The starting design was a nanobody (VHH) set against a largely helical face of ribonuclease VapC from Actinomycetes. Every structure and every verdict on binding here came from computation, and none from experiment.

Target sequence: MIVDTSAVIAILFFEPEADEFFDHLASERAVMSAASYVECSVVTDRATTDRFRRPVNPSDLRAYTRRAVDRIVTDLDILISPVTREQADLARTAHRLYGAGSGSPARLNFGDCFSYALAKDTDQPLLYKGTDFDHTDVRIFRR

Starting nanobody: QVQLVESGGGLVQPGRSLRLSCAASGYTSLIFLTAWYRQAPGKQRELVASIFDDGTTNYADSVKGRFTISRDNGKNTVYLQMNSLKPEDTAVYYCNVNPSDYWGQGTQVTVSS

Predicted complex (target, then binder):
Amino acid sequence: MIVDTSAVIAILFFEPEADEFFDHLASERAVMSAASYVECSVVTDRATTDRFRRPVNPSDLRAYTRRAVDRIVTDLDILISPVTREQADLARTAHRLYGAGSGSPARLNFGDCFSYALAKDTDQPLLYKGTDFDHTDVRIFRR
Amino acid sequence: QVQLVESGGGLVQPGRSLRLSCAASGYTSLIFLTAWYRQAPGKQRELVASIFDDGTTNYADSVKGRFTISRDNGKNTVYLQMNSLKPEDTAVYYCNVNPSDYWGQGTQVTVSS
Repeated sequence: MIVDTSAVIAILFFEPEADEFFDHLASERAVMSAASYVECSVVTDRATTDRFRRPVNPSDLRAYTRRAVDRIVTDLDILISPVTREQADLARTAHRLYGAGSGSPARLNFGDCFSYALAKDTDQPLLYKGTDFDHTDVRIFRR
Repeated sequence: QVQLVESGGGLVQPGRSLRLSCAASGYTSLIFLTAWYRQAPGKQRELVASIFDDGTTNYADSVKGRFTISRDNGKNTVYLQMNSLKPEDTAVYYCNVNPSDYWGQGTQVTVSS
């Protein structure tokens, strides 16, 4: 299966879907776009800064963000796939059809387009949180 | 899900000590950051102390030198040792893990003559 950033973040933040996503990722081979992997760290860094309102040493925060994301990726054996030329073209198409300003109810952001592209390129179902991909033609991971 | 239970609060006189406990259960292997927060009536919740999975700690300036955060890895428990307590430390104390929206009931600390 292909895993979007939103599923990994749900696990890390102990969101209601965390147990379900963890169990799926522990039982099947998962692949994540390298772009989504970067996004995991960006989102985690921001969430820590915004949520806790603490005097945070920036080096400690960056080290935490790196360790947390990498531990999940390692423990769940998530393969990080490089973004190929073909995937970049698919991501450009996703943005045109489903991106913000496209008129689509999907309203995919920049990172979503790479999860879409990897899922389409590999013809694999996508594991994600929320409704971002509901109005796209990507196959949705289901139990 | 992770479950968090705070304990160890109470009513104490200024200058005394308390030790708070945050006991975690459930998916505890996914905990990378545990933090103590406090909320006084009419104020926003504020960070008091934190401990990362590598043992690195951080403290609010108002508690440095008086409070110590520590972890017992064998029991999935994080402690806040609070020494030299002052009336301004009066609050409900909560623990939280990672940047999560889950909050327990907290434990009341009251420092009063």

Residues are numbered sequentially along each chain, not by an antibody scheme. In the starting model, CDR1 laid L30 against target F14 and F22, I31 against target F14, and F32 among target L12, Y64, A68, R71 and I72. In CDR2, binder F52 rested on target Y64, while D53 and D54 paired with target arginines. In CDR3, N98 hydrogen-bonded to the backbone of target L12, and D101 formed a salt bridge with target R51. Both chains had an F52, so its owner is always named. Each candidate was built on and compared with the reference, meaning the best design up to that point.

The first candidate, I31L in CDR1, was predicted to impair binding. Leucine still touched target F14, as isoleucine had, but binder N98 no longer packed against target L12. Moving the branch point of the side chain may have disturbed the fit nearby. The starting design remained the reference.

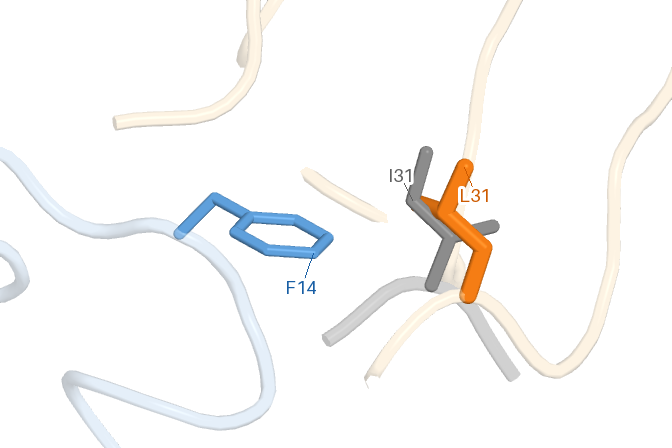
I31L beside target F14, with the old side chain in gray, the new one in orange and the target in blue. Here and below, any dashes link polar atoms that lie close in one sampled model; the description keeps to bonds found in a majority of the models.

A35N+F52L, in CDR1 and CDR2, was predicted to diminish binding sharply. Binder A35 had touched target F52, whereas the polar asparagine found no steady partner. Leucine at binder position 52 kept target Y64 and reached D60, but the pose shifted, and contacts with target F22, L12 and R67 were lost elsewhere. Either swap could have been responsible, and neither was kept.

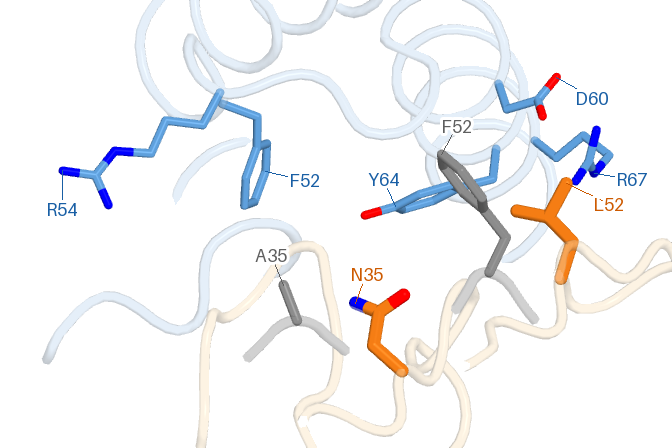
A35N+F52L with target F52, R54, D60, Y64 and R67.

F52M in the binder's CDR2 was predicted to be harmful and was set aside. Methionine preserved the contact with target Y64, yet binder D54 stopped packing against target R67, as did binder N98 against target L12. A flexible chain may have seated the loop less firmly than a flat ring.

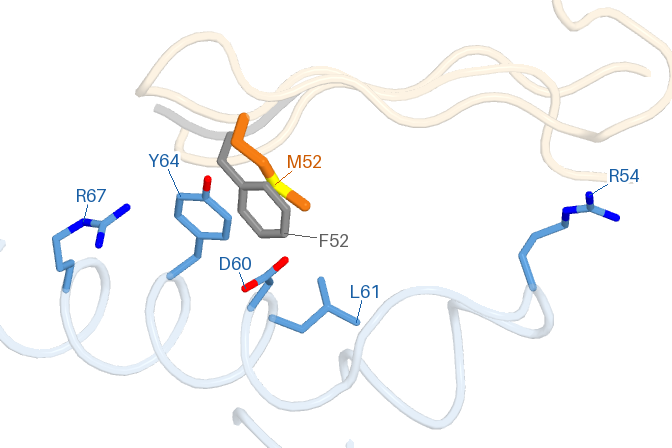
Binder F52M with target R54, D60, L61, Y64 and R67.

Pairing a CDR1 swap with one in CDR2, F32M+Y59R was predicted to impair binding. Methionine held on to target Y64, A68 and R71 but lost L12 and I72. Binder Y59 had only grazed target P55, and arginine made no lasting contact. The nanobody moved, gaining contacts with target N57 and D60 while giving up its D53 salt bridge to target R67 and its N98 hydrogen bond to target L12. The two effects could not be separated, and both swaps were dropped.

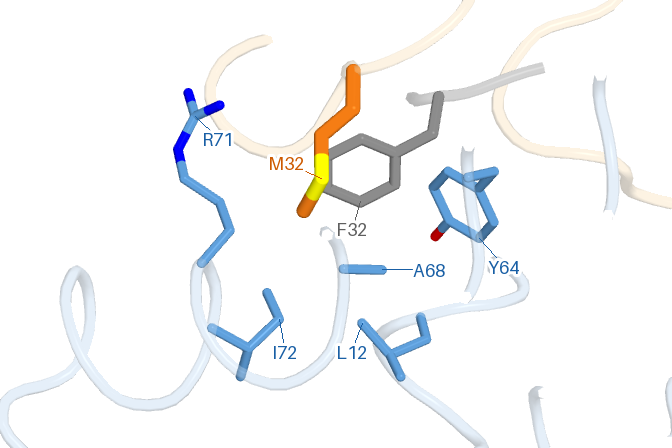
F32M with target L12, Y64, A68, R71 and I72.

L30M in CDR1 was predicted to be harmless, with no clear gain. Methionine retained leucine's contacts with target F14 and F22 and extended to I11. That extra hydrophobic contact apparently added little, so the reference stood.

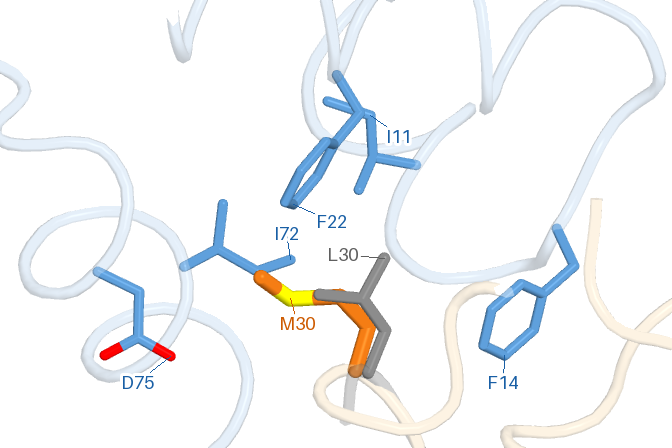
L30M with target I11, F14, F22, I72 and D75.

At the same position, L30F was predicted to improve binding. The ring left target F14, kept F22 and reached I11, I72, D75 and L76, while binder N98 gained a backbone hydrogen bond with target Y64. A broad, rigid side chain probably filled this mostly hydrophobic space between helices better than leucine or methionine. This candidate became the reference.

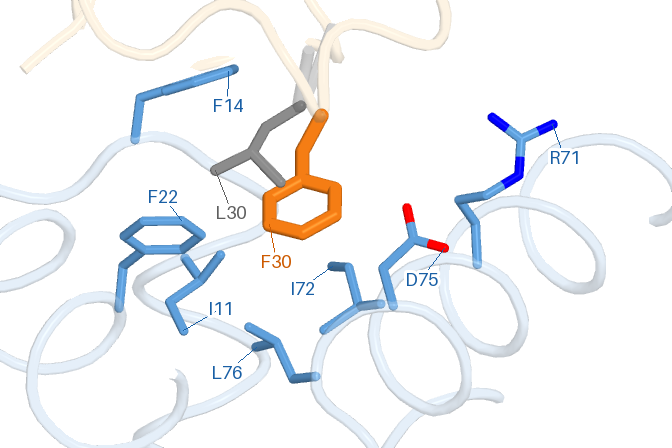
L30F with target I11, F14, F22, R71, I72, D75 and L76.

F32K+F52G, in CDR1 and CDR2, was predicted to be very harmful. In the reference, binder F32 lay among target L12, Y64, A68, R71 and I72, and binder F52 covered target V56, D60, L61 and Y64. Without those rings the nanobody could not be placed reliably, so no new contacts could be read. Putting a charge into one largely nonpolar site while emptying the other was a plausible cause. The pair was discarded.

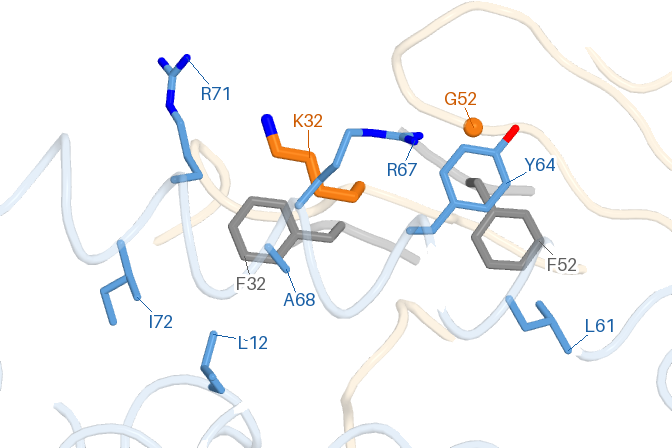
F32K+F52G with target L12, L61, Y64, R67, A68, R71 and I72.

In CDR3, N98P was predicted to diminish binding. Proline kept the backbone hydrogen bond with target Y64 and touched target F52, but gave up asparagine's bond to the target L12 backbone and its contact with F14. Next door, binder P99 stopped packing against target R51 and F52. Proline cannot donate a hydrogen bond, and the loop's new contacts seemed not to make up for that. Binder N98 stayed.

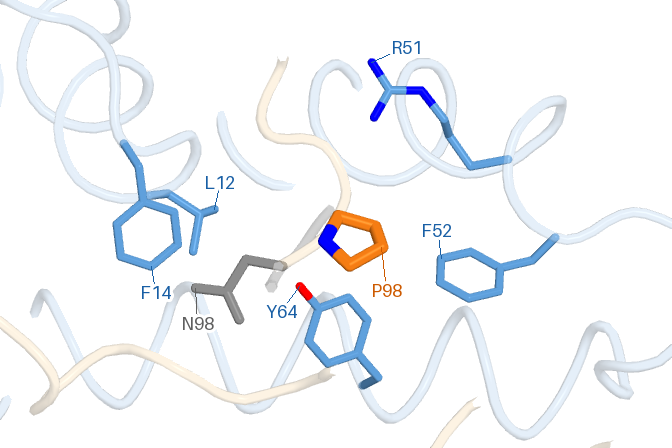
N98P with target L12, F14, R51, F52 and Y64.

Binder F52M, now on the reference carrying L30F, was again predicted to impair binding. Methionine touched target D60 and Y64 but missed V56 and L61, which the ring had covered. Binder D54 also lost its packing against target R67, and binder N98 its backbone bond with target Y64. The repeat suggested that this site needed the breadth of the ring, which was retained.

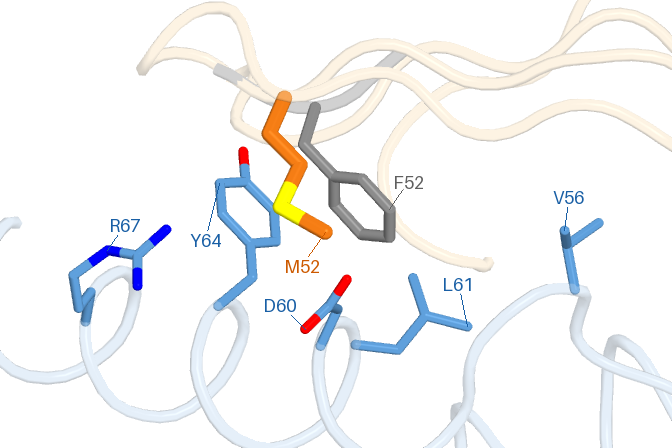
Binder F52M with target V56, D60, L61, Y64 and R67.

The CDR1 swap Y27R was predicted to boost binding. Tyrosine had lain against target D19 and F22 and hydrogen-bonded to D23. Arginine kept the F22 contact and formed salt bridges with both aspartates. Matching this acidic patch with a positive charge likely outweighed the loss of a backbone hydrogen bond between binder P99 and target R51. Y27R joined L30F in the reference.

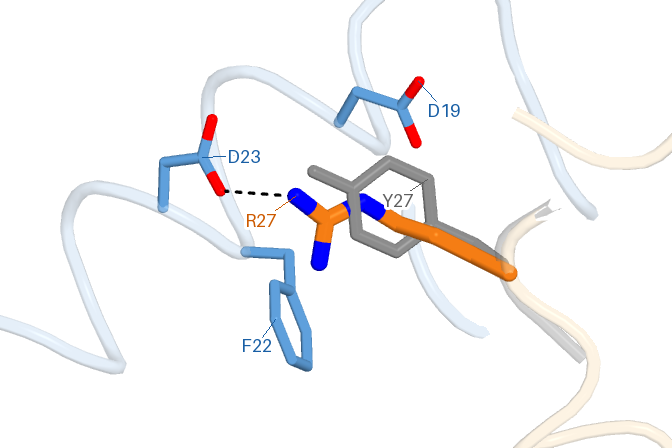
Y27R with target D19, F22 and D23.

With D54Q in CDR2, predicted binding was essentially unchanged. Glutamine still leaned on target R67 but could not reproduce aspartate's salt bridge. That charge pair seemed dispensable, perhaps because binder D53 supplied a negative charge nearby. The reference kept D54.

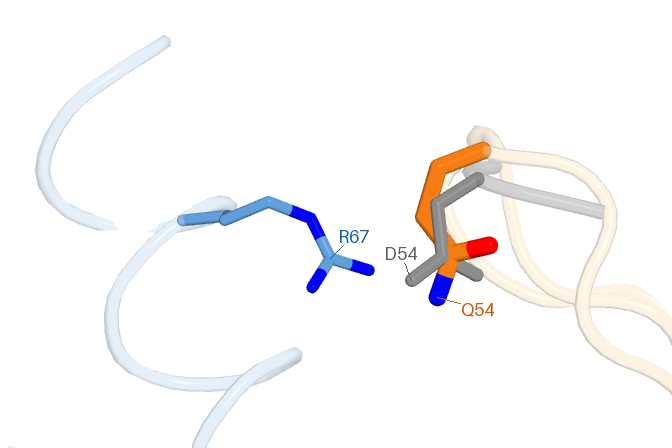
D54Q beside target R67.

F30I+F32N, both in CDR1, was predicted to be harmful. Isoleucine touched target I11 and F14, abandoning F22, I72, D75 and L76. Asparagine kept target Y64 and A68 and hydrogen-bonded to R71, but lost L12 and I72. The new polar bond apparently did not repay the hydrophobic coverage lost across the two sites, and neither swap was carried forward.

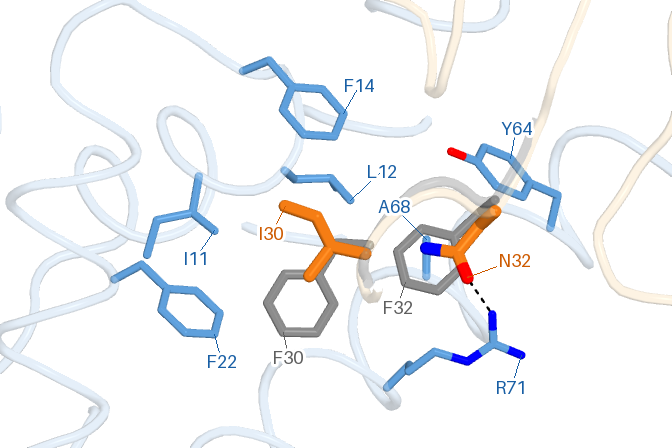
F30I+F32N with target I11, L12, F14, F22, Y64, A68 and R71.

Another CDR1 pair, I31L+L33G, was predicted to impair binding severely. Binder I31 had touched target F14, and binder L33 target F52 and Y64, but neither replacement held a steady contact. The pose changed, pulling binder F30 off target I11 and I72 and breaking the salt bridge from binder R27 to target D19. Glycine may have both left a gap and loosened the loop, although I31L had been unfavorable alone and could have shared the blame. The reference stood.

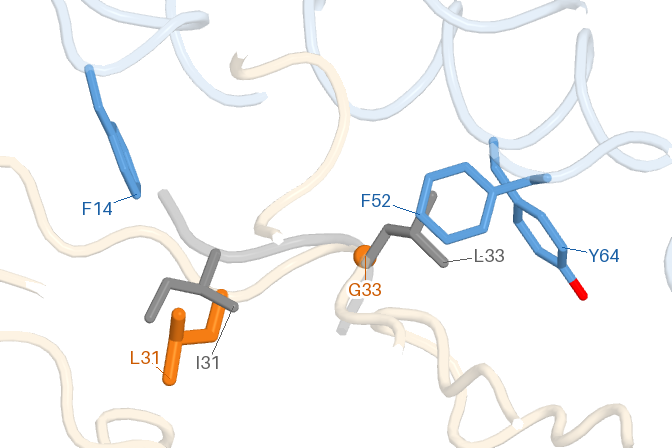
I31L+L33G with target F14, F52 and Y64.

F30M in CDR1 was predicted to diminish binding greatly. Methionine settled on target I11, F14 and F22, as it had earlier, and surrendered I72, D75 and L76. Binder F52 also lost target V56 and L61. This single swap supported the idea that the ring's reach to the helix bearing target I72 mattered, and binder F30 stayed.

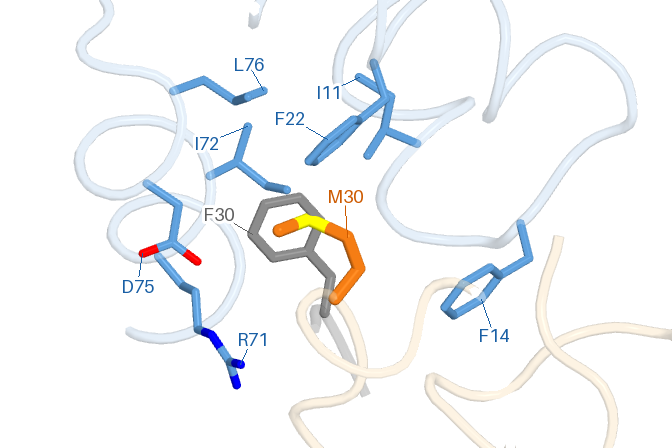
F30M with target I11, F14, F22, R71, I72, D75 and L76.

The CDR3 swap N98W was predicted to be very harmful. Tryptophan left target L12 and F14 for T48, R54, L61, Y64, T65 and A68. The nanobody shifted, separating binder I31 from target F14 and binder F32 from target Y64. Like proline, tryptophan lost the hydrogen bond to the target L12 backbone, and its bulk probably won contacts at its neighbors' expense. It was not kept.

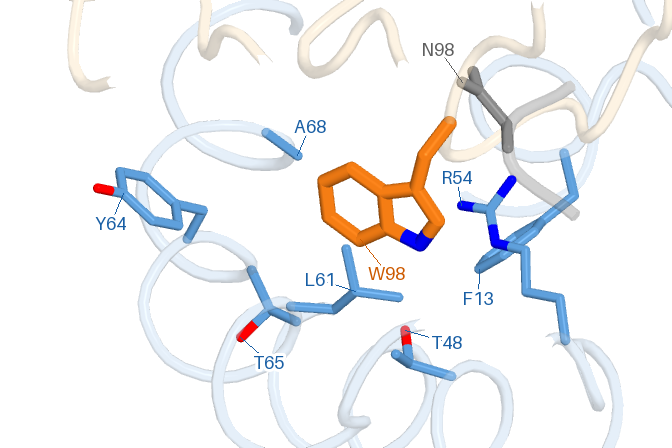
N98W with target F13, T48, R54, L61, Y64, T65 and A68.

L33I+P99G, spanning CDR1 and CDR3, was predicted to be helpful. Isoleucine preserved leucine's contacts with target F52 and Y64. Glycine exchanged proline's packing against target R51 and F52 for a backbone hydrogen bond with R51. In the framework, binder Q1 and Y37 gained hydrogen bonds to the backbones of target F14 and R51, respectively, while binder A35 lost target F52. A more flexible CDR3 may have allowed the new bonds, but neither swap was tried alone. Both entered the reference.

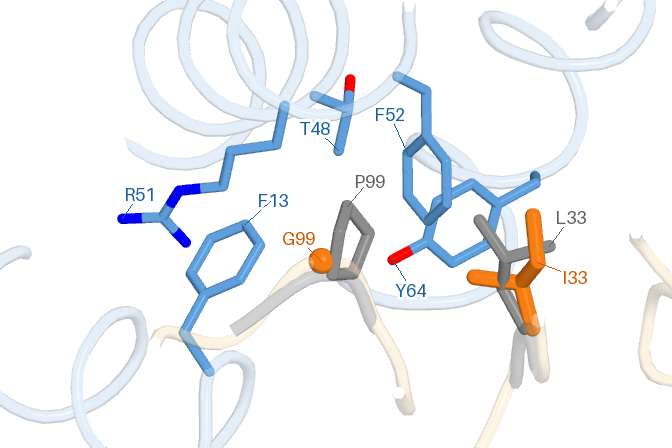
L33I+P99G with target F13, T48, R51, F52 and Y64.

T28I in CDR1 was predicted to improve binding. Neither threonine nor isoleucine touched the target consistently. Elsewhere, binder F32 gained target T65 and lost R71, binder F30 lost target L76, and binder D54 lost its salt bridge to target R67. These contacts did not explain the gain. The swap was carried forward.

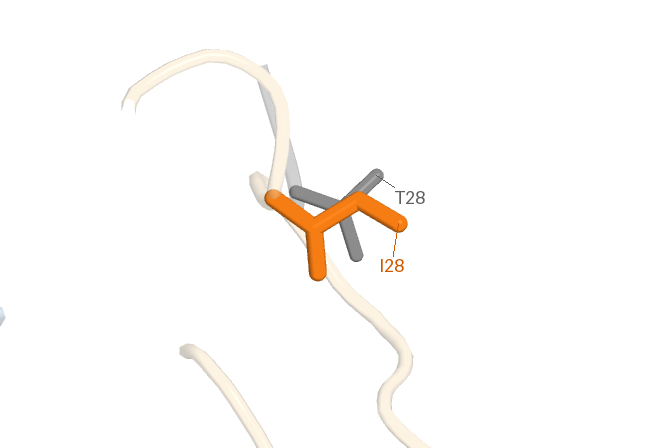
T28I, with no target residue near enough to be drawn.

Next door in CDR1, R27K was predicted to leave binding about the same. Lysine kept the salt bridge to target D23 and the contact with F22, but only packed against D19. Binder I28 meanwhile picked up target I11, F14 and A18. Either positive side chain appeared to suit the acidic patch, and the reference retained arginine.

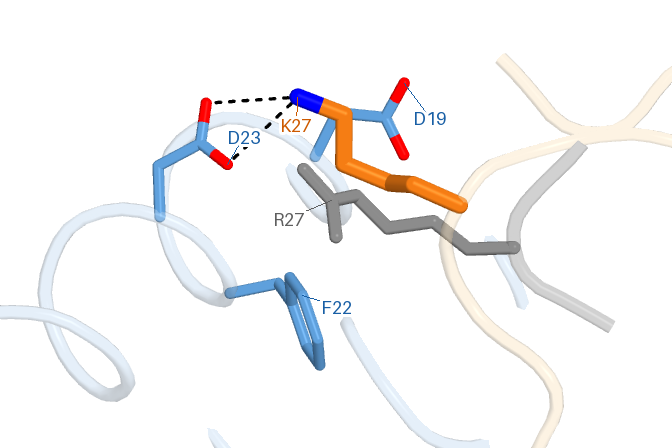
R27K with target D19, F22 and D23.

The best design overall carried Y27R+T28I+L30F+L33I+P99G. Together these swaps were predicted to improve binding greatly over the start, and the interface was modelled with confidence.

Final nanobody: QVQLVESGGGLVQPGRSLRLSCAASGRISFIFITAWYRQAPGKQRELVASIFDDGTTNYADSVKGRFTISRDNGKNTVYLQMNSLKPEDTAVYYCNVNGSDYWGQGTQVTVSS

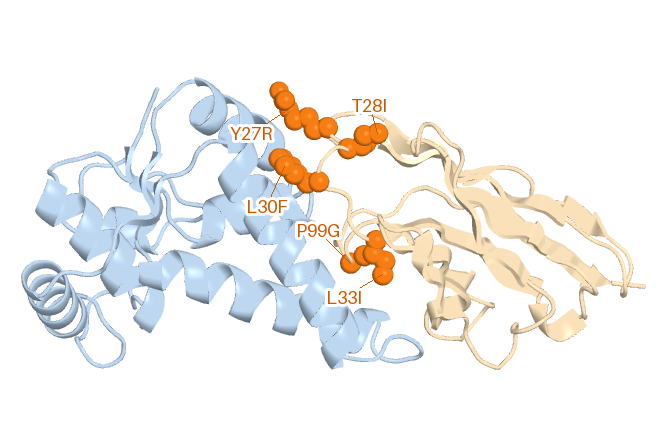
The whole final complex, with the target in pale blue, the binder in pale orange and the side chains that differ from the start as orange spheres.

Against this target, the predictions favored three aromatic anchors on the binder: F30 between target I11, F22 and I72, F32 against target L12, Y64 and A68, and binder F52 over target V56, L61 and Y64. They also favored arginine or lysine at binder position 27, facing target D19 and D23, and asparagine at 98 to bond with the target L12 backbone. Isoleucine was preferred to leucine at binder position 31, beside target F14. Binder I33 and G99 were favored as a pair near target F52 and R51, and binder I28 was favored without a clear structural reason, while the charge on binder D54 appeared optional. The models argued against trading the anchor rings for smaller, flexible or polar side chains, and against proline or tryptophan at binder position 98. A35N and L33G also warranted caution, though each was seen only in a pair. Every candidate that shifted the pose was predicted to bind less well, even when it made new contacts.